# Editing a nanobody against an Xre/MbcA/ParS-like antitoxin domain

The starting design is a 120-residue nanobody that sits across the helices and N-terminal loop of its target, an antitoxin Xre/MbcA/ParS-like toxin-binding domain-containing protein from Pseudomonadota. All structures and binding outcomes here are computed, and none has been measured.

Target: MQKMNLEDRIALTRAVVGLLDSWGVGAAGQIALLALPAGTRPGAVRQFRQNTAFPESEQVMERIEHLIGIADALRTSYPRNAHMGNIWMNRTNHRFDDRTPLAAMLEDGLGGIIAVRTHLDCAYDWYISGSDGASR

Starting nanobody: QVQLQESGGGLVQPGGSLRLSCAASGSISGAFFMGWYRQDPGKGRELVALIIKNFLTSYAGSVKGRFTISRDNAKNTVYLEMSSLKPEDTAVYYCNAQRRRPSGSYESFWGQGTQVTVSS

Here is the predicted structure of the unmutated complex.
Amino acid sequence: MQKMNLEDRIALTRAVVGLLDSWGVGAAGQIALLALPAGTRPGAVRQFRQNTAFPESEQVMERIEHLIGIADALRTSYPRNAHMGNIWMNRTNHRFDDRTPLAAMLEDGLGGIIAVRTHLDCAYDWYISGSDGASR
Amino acid sequence: QVQLQESGGGLVQPGGSLRLSCAASGSISGAFFMGWYRQDPGKGRELVALIIKNFLTSYAGSVKGRFTISRDNAKNTVYLEMSSLKPEDTAVYYCNAQRRRPSGSYESFWGQGTQVTVSS
Repeated sequence: MQKMNLEDRIALTRAVVGLLDSWGVGAAGQIALLALPAGTRPGAVRQFRQNTAFPESEQVMERIEHLIGIADALRTSYPRNAHMGNIWMNRTNHRFDDRTPLAAMLEDGLGGIIAVRTHLDCAYDWYISGSDGASR
Repeated sequence: QVQLQESGGGLVQPGGSLRLSCAASGSISGAFFMGWYRQDPGKGRELVALIIKNFLTSYAGSVKGRFTISRDNAKNTVYLEMSSLKPEDTAVYYCNAQRRRPSGSYESFWGQGTQVTVSS
């Protein structure tokens, strides 16, 4: 078995930055969501977008897996509107104390990221059951 | 155990198109990402395109805008749609799948390769 090679890590890094860009997350927000090391400067995000891999860290990989899981859940929940998930991320939601889901993730860290993912899983189950009388 | 087999290679004129397919035996549902690599004679193997889960993609700069990777878990198949082909795209193309282990290491599966030749 082997570690992911540098070329693959760079490709993953670019894909993750592109995802967060599509949610409208600025450089400081991306650093926070990914749990990048203390002292990481916003300029590093430009390098990650180009050809520099994230540091190897289990904490960073955990954040990546959760964020990709959220993106996949949004894609699944809104299969006919590729932009609806990004709109959802940036609208206030009473489930998150009238914050946007993005704000909840930025403010509450890993716990906020997990709460957003859990909400998306529950909302999908609720919608499928036909018991959803409220907007999603 | 995942085994990968590529198909769809061949000879094409510059500006032409090809679709590569990578059929997997066994389940690829556990794969973190799948990708296409290529290798010129006498050179190292380079990443062409990567797909993470079933939707998030990344491309080498030299193919961005011309190539599209996709994955169909129901058919156990990964595709590479290649358009606007250039002589420098001539290479053996390999399919790869990588699965993350709890230890943090990756288990990698490779196909045998399919030749793509773009005549100048």

Numbering runs sequentially along each chain, without an antibody scheme. The nanobody's second binding loop, CDR2, covers a nonpolar patch formed by target A11, L12, A15 and I68, while CDR1 rests against target M4, D8 and M61. Binder Y37 and Q98 hydrogen-bond to target D8. CDR3 follows the target's N-terminal loop and forms a salt bridge from R100 to target E65. This design is the current lead until another outperforms it.

## 1. Y59D/Y106T

Is binding lost with Y59D/Y106T?

No, it is predicted to be preserved, and the current lead stays. In CDR2, D59 retains the hydrogen bond to target R14, which uses the binder's backbone. In CDR3, Y106 has a backbone hydrogen bond with target Q2 and lies against M4, whereas T106 only grazes Q2. A new contact between binder F32 and target I68 may compensate.

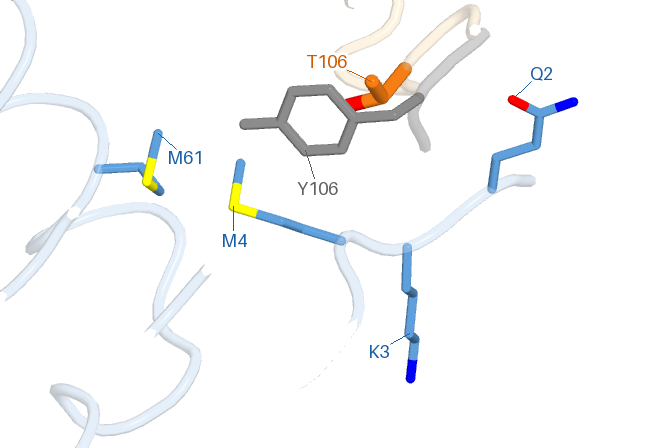
Y106T near target Q2, K3, M4 and M61, with the old side chain gray, the new one orange and target residues blue. Each close-up shows one of several predicted models, with close polar atoms joined by dashes; a bond that most other predictions lack is treated as absent in the text.

## 2. I52L

I52L: keep or toss, binding-wise?

Toss; predicted binding worsens greatly. I52 in CDR2 sits against target L12, and with leucine there the nanobody cannot be placed reliably. The two side chains are equally large but branch differently, so this spot may demand a particular shape.

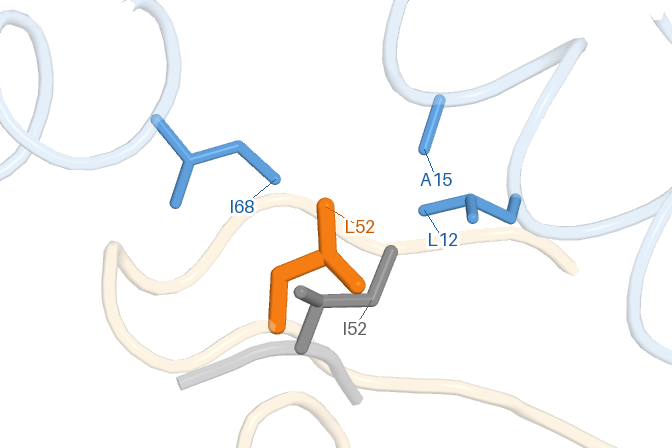
I52L beside target L12, A15 and I68.

## 3. F55L/R100T

How does F55L/R100T rate as a change to binding?

Very harmful, by prediction. In CDR2, L55 keeps phenylalanine's contacts with target A71, D72 and R75 but misses I68. In CDR3, short, neutral T100 gives up the salt bridge to target E65, and binder Y106 loses its backbone bond to target Q2. The missing charge pair is a plausible cause, though neither edit is tested alone.

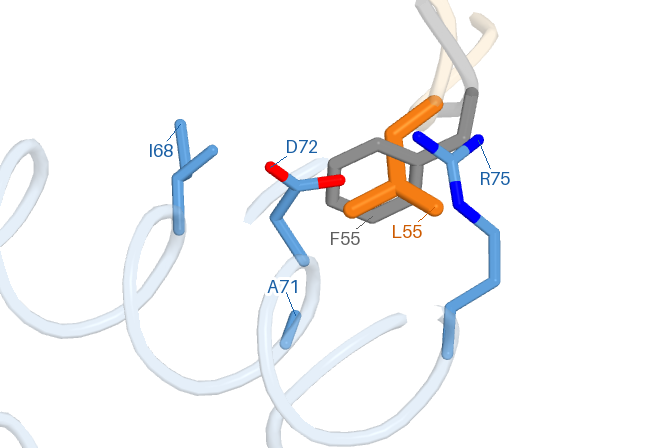
F55L beside target I68, A71, D72 and R75.

## 4. Y106F

Is binding lost with Y106F?

No, a gain is predicted, and this design becomes the current lead. F106 keeps both the backbone bond to target Q2 and the contact with M4, while binder Y59 loses its bond to target R14. A ring without a hydroxyl may suit the nonpolar methionine, but the contacts do not explain the gain.

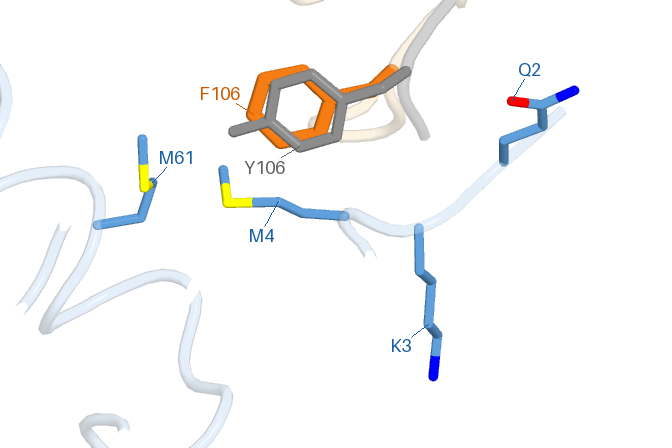
Y106F near target Q2, K3, M4 and M61.

## 5. L56I

L56I: keep or toss?

Toss; modelled binding worsens. Either side chain at this CDR2 position meets target A15 and I68. Nearby, however, binder I52 parts from target L12 and binder F55 from target I68. Branching closer to the backbone may unsettle these neighbours, at a cost that a new salt bridge from binder K53 to target D72 does not repay.

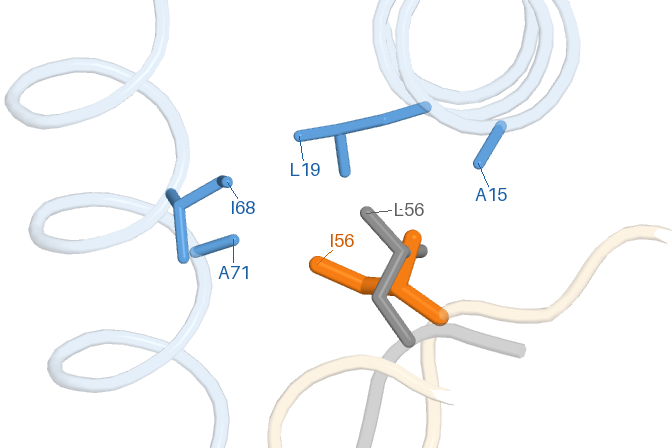
L56I among target A15, L19, I68 and A71.

## 6. F33I/K53L

How does F33I/K53L rate for binding?

Harmful, the prediction suggests. In CDR1, F33 touches target M4 and D8, while the smaller I33 reaches only M4. In CDR2, L53 lies against target I68 as lysine does, but removes a positive charge near target D72. Either edit could be responsible.

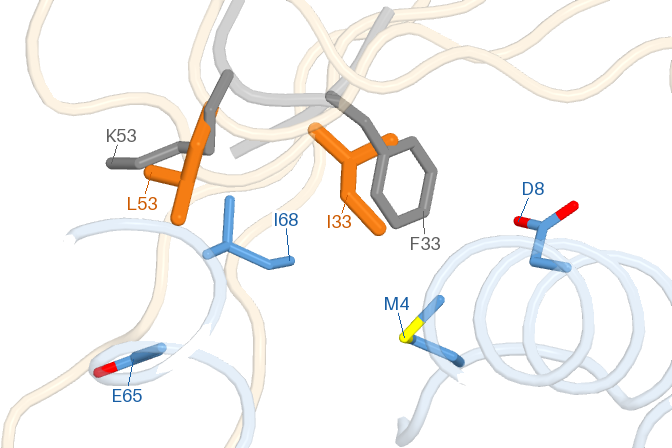
F33I and K53L with target M4, D8, E65 and I68.

## 7. R101Y

Does R101Y cost any binding?

No, binding is expected to hold, and the current lead is unchanged. R101 in CDR3 only brushes target M1, and tyrosine finds no lasting partner. There seems to be little to lose at this edge of the interface.

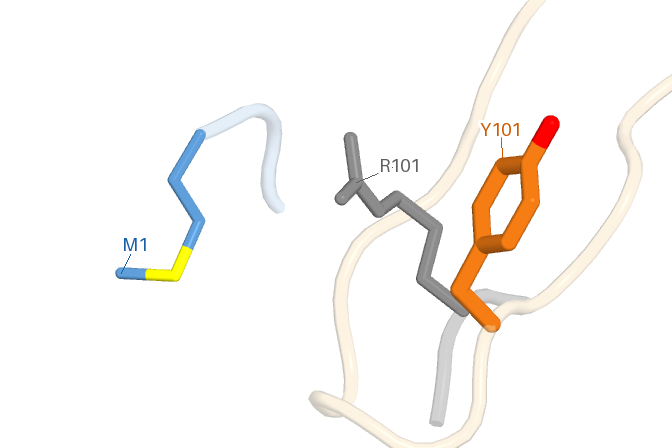
R101Y near target M1.

## 8. F55Q

F55Q: keep or toss, for binding?

Either; computed binding is about the same, so the current lead stays. Glutamine gives up the ring's contacts with target I68, A71 and D72, but stays against R75 and hydrogen-bonds to it. Binder N54 also gains a hydrogen bond to target D72. Polar interactions appear able to replace nonpolar ones on this charged stretch of helix.

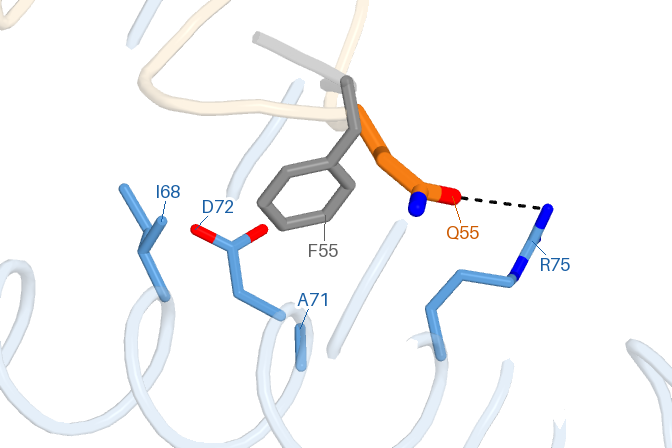
F55Q beside target I68, A71, D72 and R75.

## 9. F33L/S105E

How does binding fare with F33L/S105E?

The predicted effect is neutral, and neither edit is carried forward. L33 holds target M4 but lets go of D8, while binder F32 gains contact with M4, perhaps covering for the smaller side chain. In CDR3, S105 rests on target M1, whereas E105 only skims M1 and Q2.

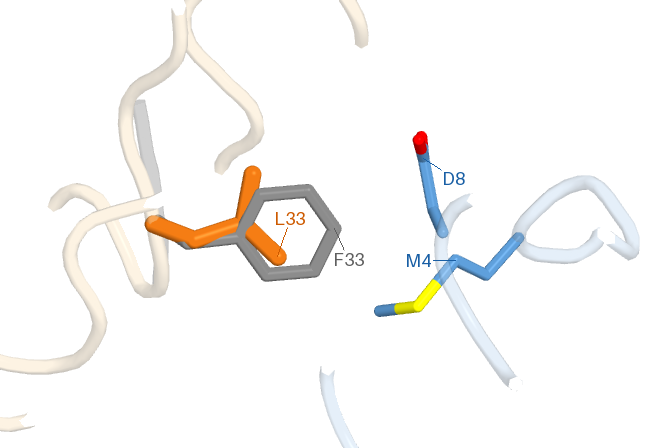
F33L beside target M4 and D8.

## 10. F106R

Is binding lost with F106R?

Yes, predicted binding declines. Arginine forms a salt bridge with target E65 but abandons the backbone bond to Q2 and the contact with M4. An exposed charge pair, which competes with water, may be worth less than phenylalanine's fit against the N-terminal loop.

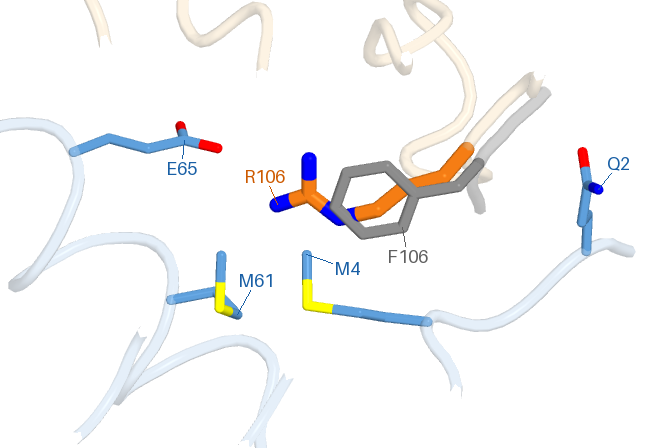
F106R with target Q2, M4, M61 and E65.

## 11. F33P/K53L

F33P/K53L: keep or toss?

Toss; binding is modelled as weaker. P33 retains target M4 but not D8, and L53 touches target D72 as well as I68. Elsewhere in CDR2, F55 loses target I68 and D72, and L56 trades target A15 for L19. Proline's constrained backbone might shift the fit, but this design cannot separate the edits.

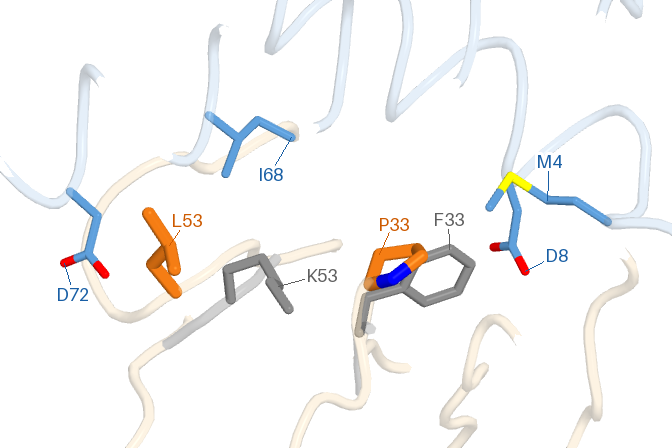
F33P and K53L with target M4, D8, I68 and D72.

## 12. R101F

How does R101F rate as a change to binding?

Neutral, by prediction, so the current lead stands. Phenylalanine settles against target M1, which arginine hardly reaches. The pairing is chemically reasonable, but a chain's first residue is often mobile and may offer little reward.

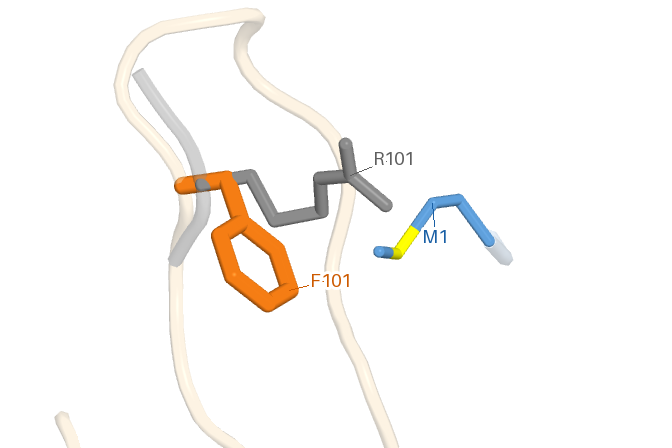
R101F near target M1.

## 13. I52S/S58A

Is binding lost with I52S/S58A?

Yes, computed binding falls sharply, and no dependable bound arrangement emerges. In the current lead, I52 nestles against target L12 and I68, and S58, also in CDR2, touches target A11 and hydrogen-bonds to its backbone. The edits remove nonpolar bulk and a bonding hydroxyl together. The I52L result casts suspicion on position 52 without clearing S58A.

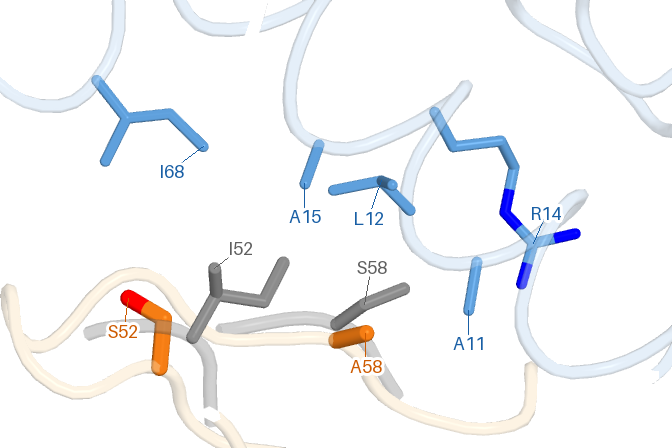
I52S and S58A laid onto the earlier design's pose, with target A11, L12, R14, A15 and I68.

## 14. G104F

G104F: keep or toss, binding-wise?

Either; predicted binding is essentially unaffected, and the current lead remains. G104 in CDR3 has no stable partner, while F104 lies against target E56, S57 and M61 and makes a backbone hydrogen bond to E58. The added contacts do not explain the flat result, though losing glycine's flexibility might offset them.

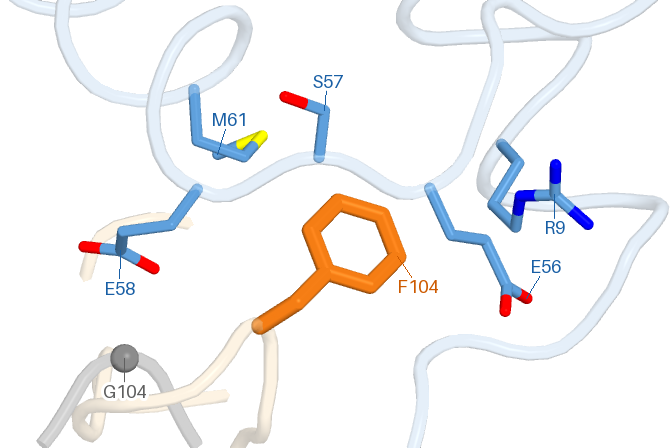
G104F with the old binder laid onto the new pose, near target R9, E56, S57, E58 and M61.

## 15. F33P

How does F33P alone rate for binding?

Severely harmful, according to the prediction. F33's contacts with target M4 and D8 vanish, and binder F32, F55 and L56 lose target L12, I68 and A15 respectively. Proline may distort CDR1 and disturb the wider interface. Why the penalty is milder alongside K53L is unclear, although P33 still reaches M4 in that design.

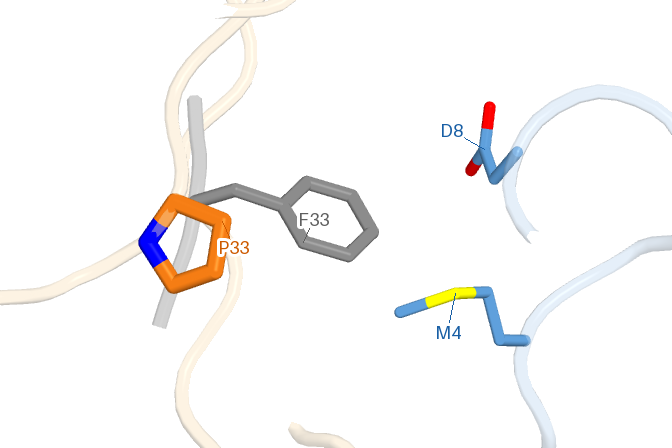
F33P beside target M4 and D8.

## 16. S58Y

Is binding lost with S58Y?

No, it is predicted to improve, and this design becomes the current lead. Tyrosine gives up serine's hydrogen bond to the backbone of target A11 but still touches that residue, and it both lies along target R14 and hydrogen-bonds to it. A ring with a hydroxyl plausibly suits arginine's long stem and polar tip. Binder N54 also gains a bond to target D72, while binder F55 withdraws from target I68 and A71.

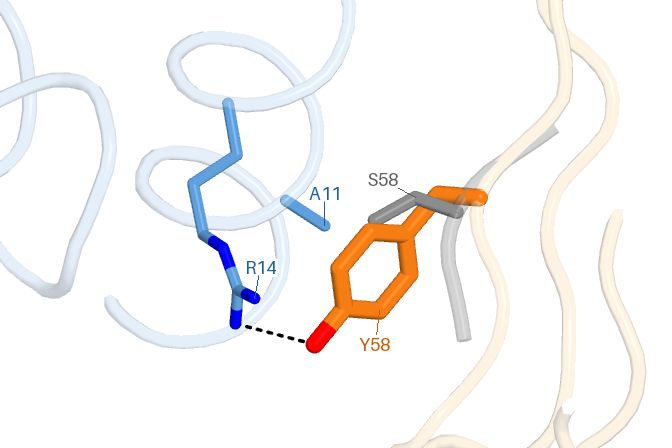
S58Y beside target A11 and R14.

## 17. F33L/Y58G

F33L/Y58G: keep or toss?

Toss; expected binding worsens. Glycine has no side chain to hold target A11 or R14, L33 keeps only a faint contact with target M4, and binder N54 loses its bond to target D72. Since F33L is tolerated alongside S105E, Y58G is the likelier cause, though it is not isolated.

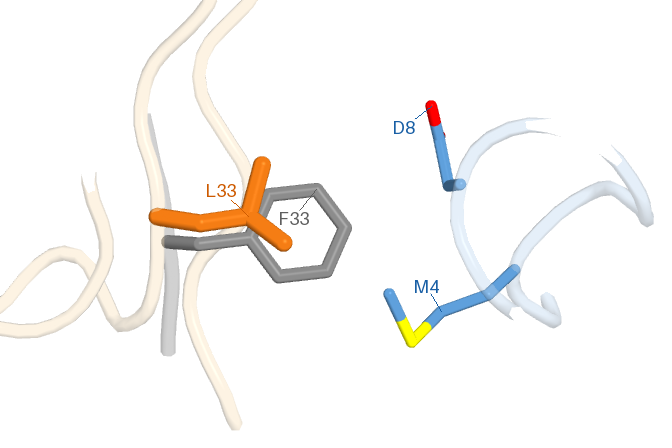
F33L near target M4 and D8.

## 18. F55H/S105L

How does F55H/S105L rate as a change to binding?

Beneficial, by prediction, and both edits join the current lead. H55 keeps phenylalanine's contacts with target D72 and R75 while offering those charged residues a more polar ring. L105 lies along target M1, Q2 and K3, where serine only grazes M1 and Q2. Either edit, or both, may supply the gain.

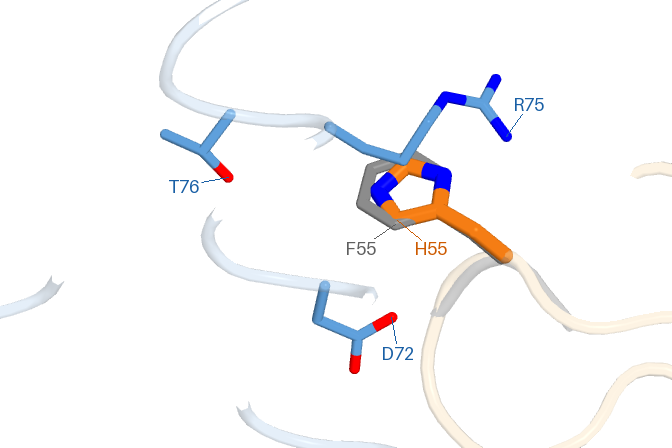
F55H beside target D72, R75 and T76.

## The resulting design

The best design overall carries F55H/S58Y/S105L/Y106F. It is predicted to bind far better than the start, with a confidently modelled interface.

Final nanobody: QVQLQESGGGLVQPGGSLRLSCAASGSISGAFFMGWYRQDPGKGRELVALIIKNHLTYYAGSVKGRFTISRDNAKNTVYLEMSSLKPEDTAVYYCNAQRRRPSGLFESFWGQGTQVTVSS

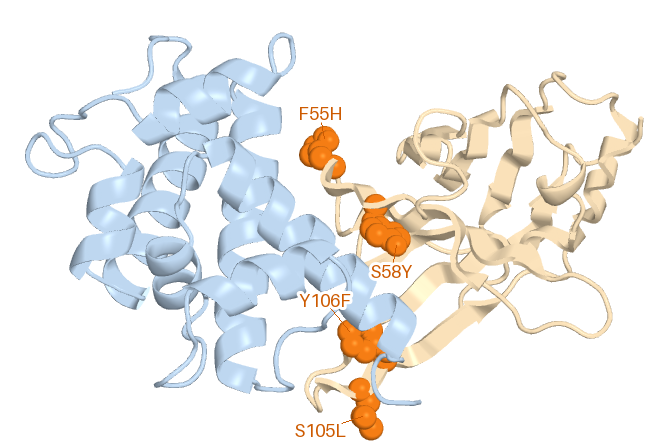
The whole final complex, with the target pale blue, the binder pale orange and the side chains of F55H/S58Y/S105L/Y106F as orange spheres.

## What does this target want from a binder?

The predictions favor closely fitted nonpolar side chains over the target's helices: binder I52 on target L12, binder L56 on target A15 and I68, and the rings of binder F32 and F33 around target M4, L12 and M61. Along the target's N-terminal loop they favor binder F106, with L105 beside it, although L105 is tested only together with H55.

At the charged margins they favor side chains with polar groups. Binder Y58 suits target R14, and position 55 accepts glutamine or histidine near target D72 and R75. The final design also retains the hydrogen bonds from binder Y37 and Q98 to target D8, which no edit tests, and has salt bridges from binder R100 to target E58 and E65. Aromatic rings at binder positions 101 and 104 make little difference.

The predictions argue against swapping leucine and isoleucine at binder positions 52 and 56, and against proline at 33 or arginine at 106. Less certainly, because the evidence comes from paired edits, they also discourage shrinking I52 or Y58 and removing the charge of K53 or R100.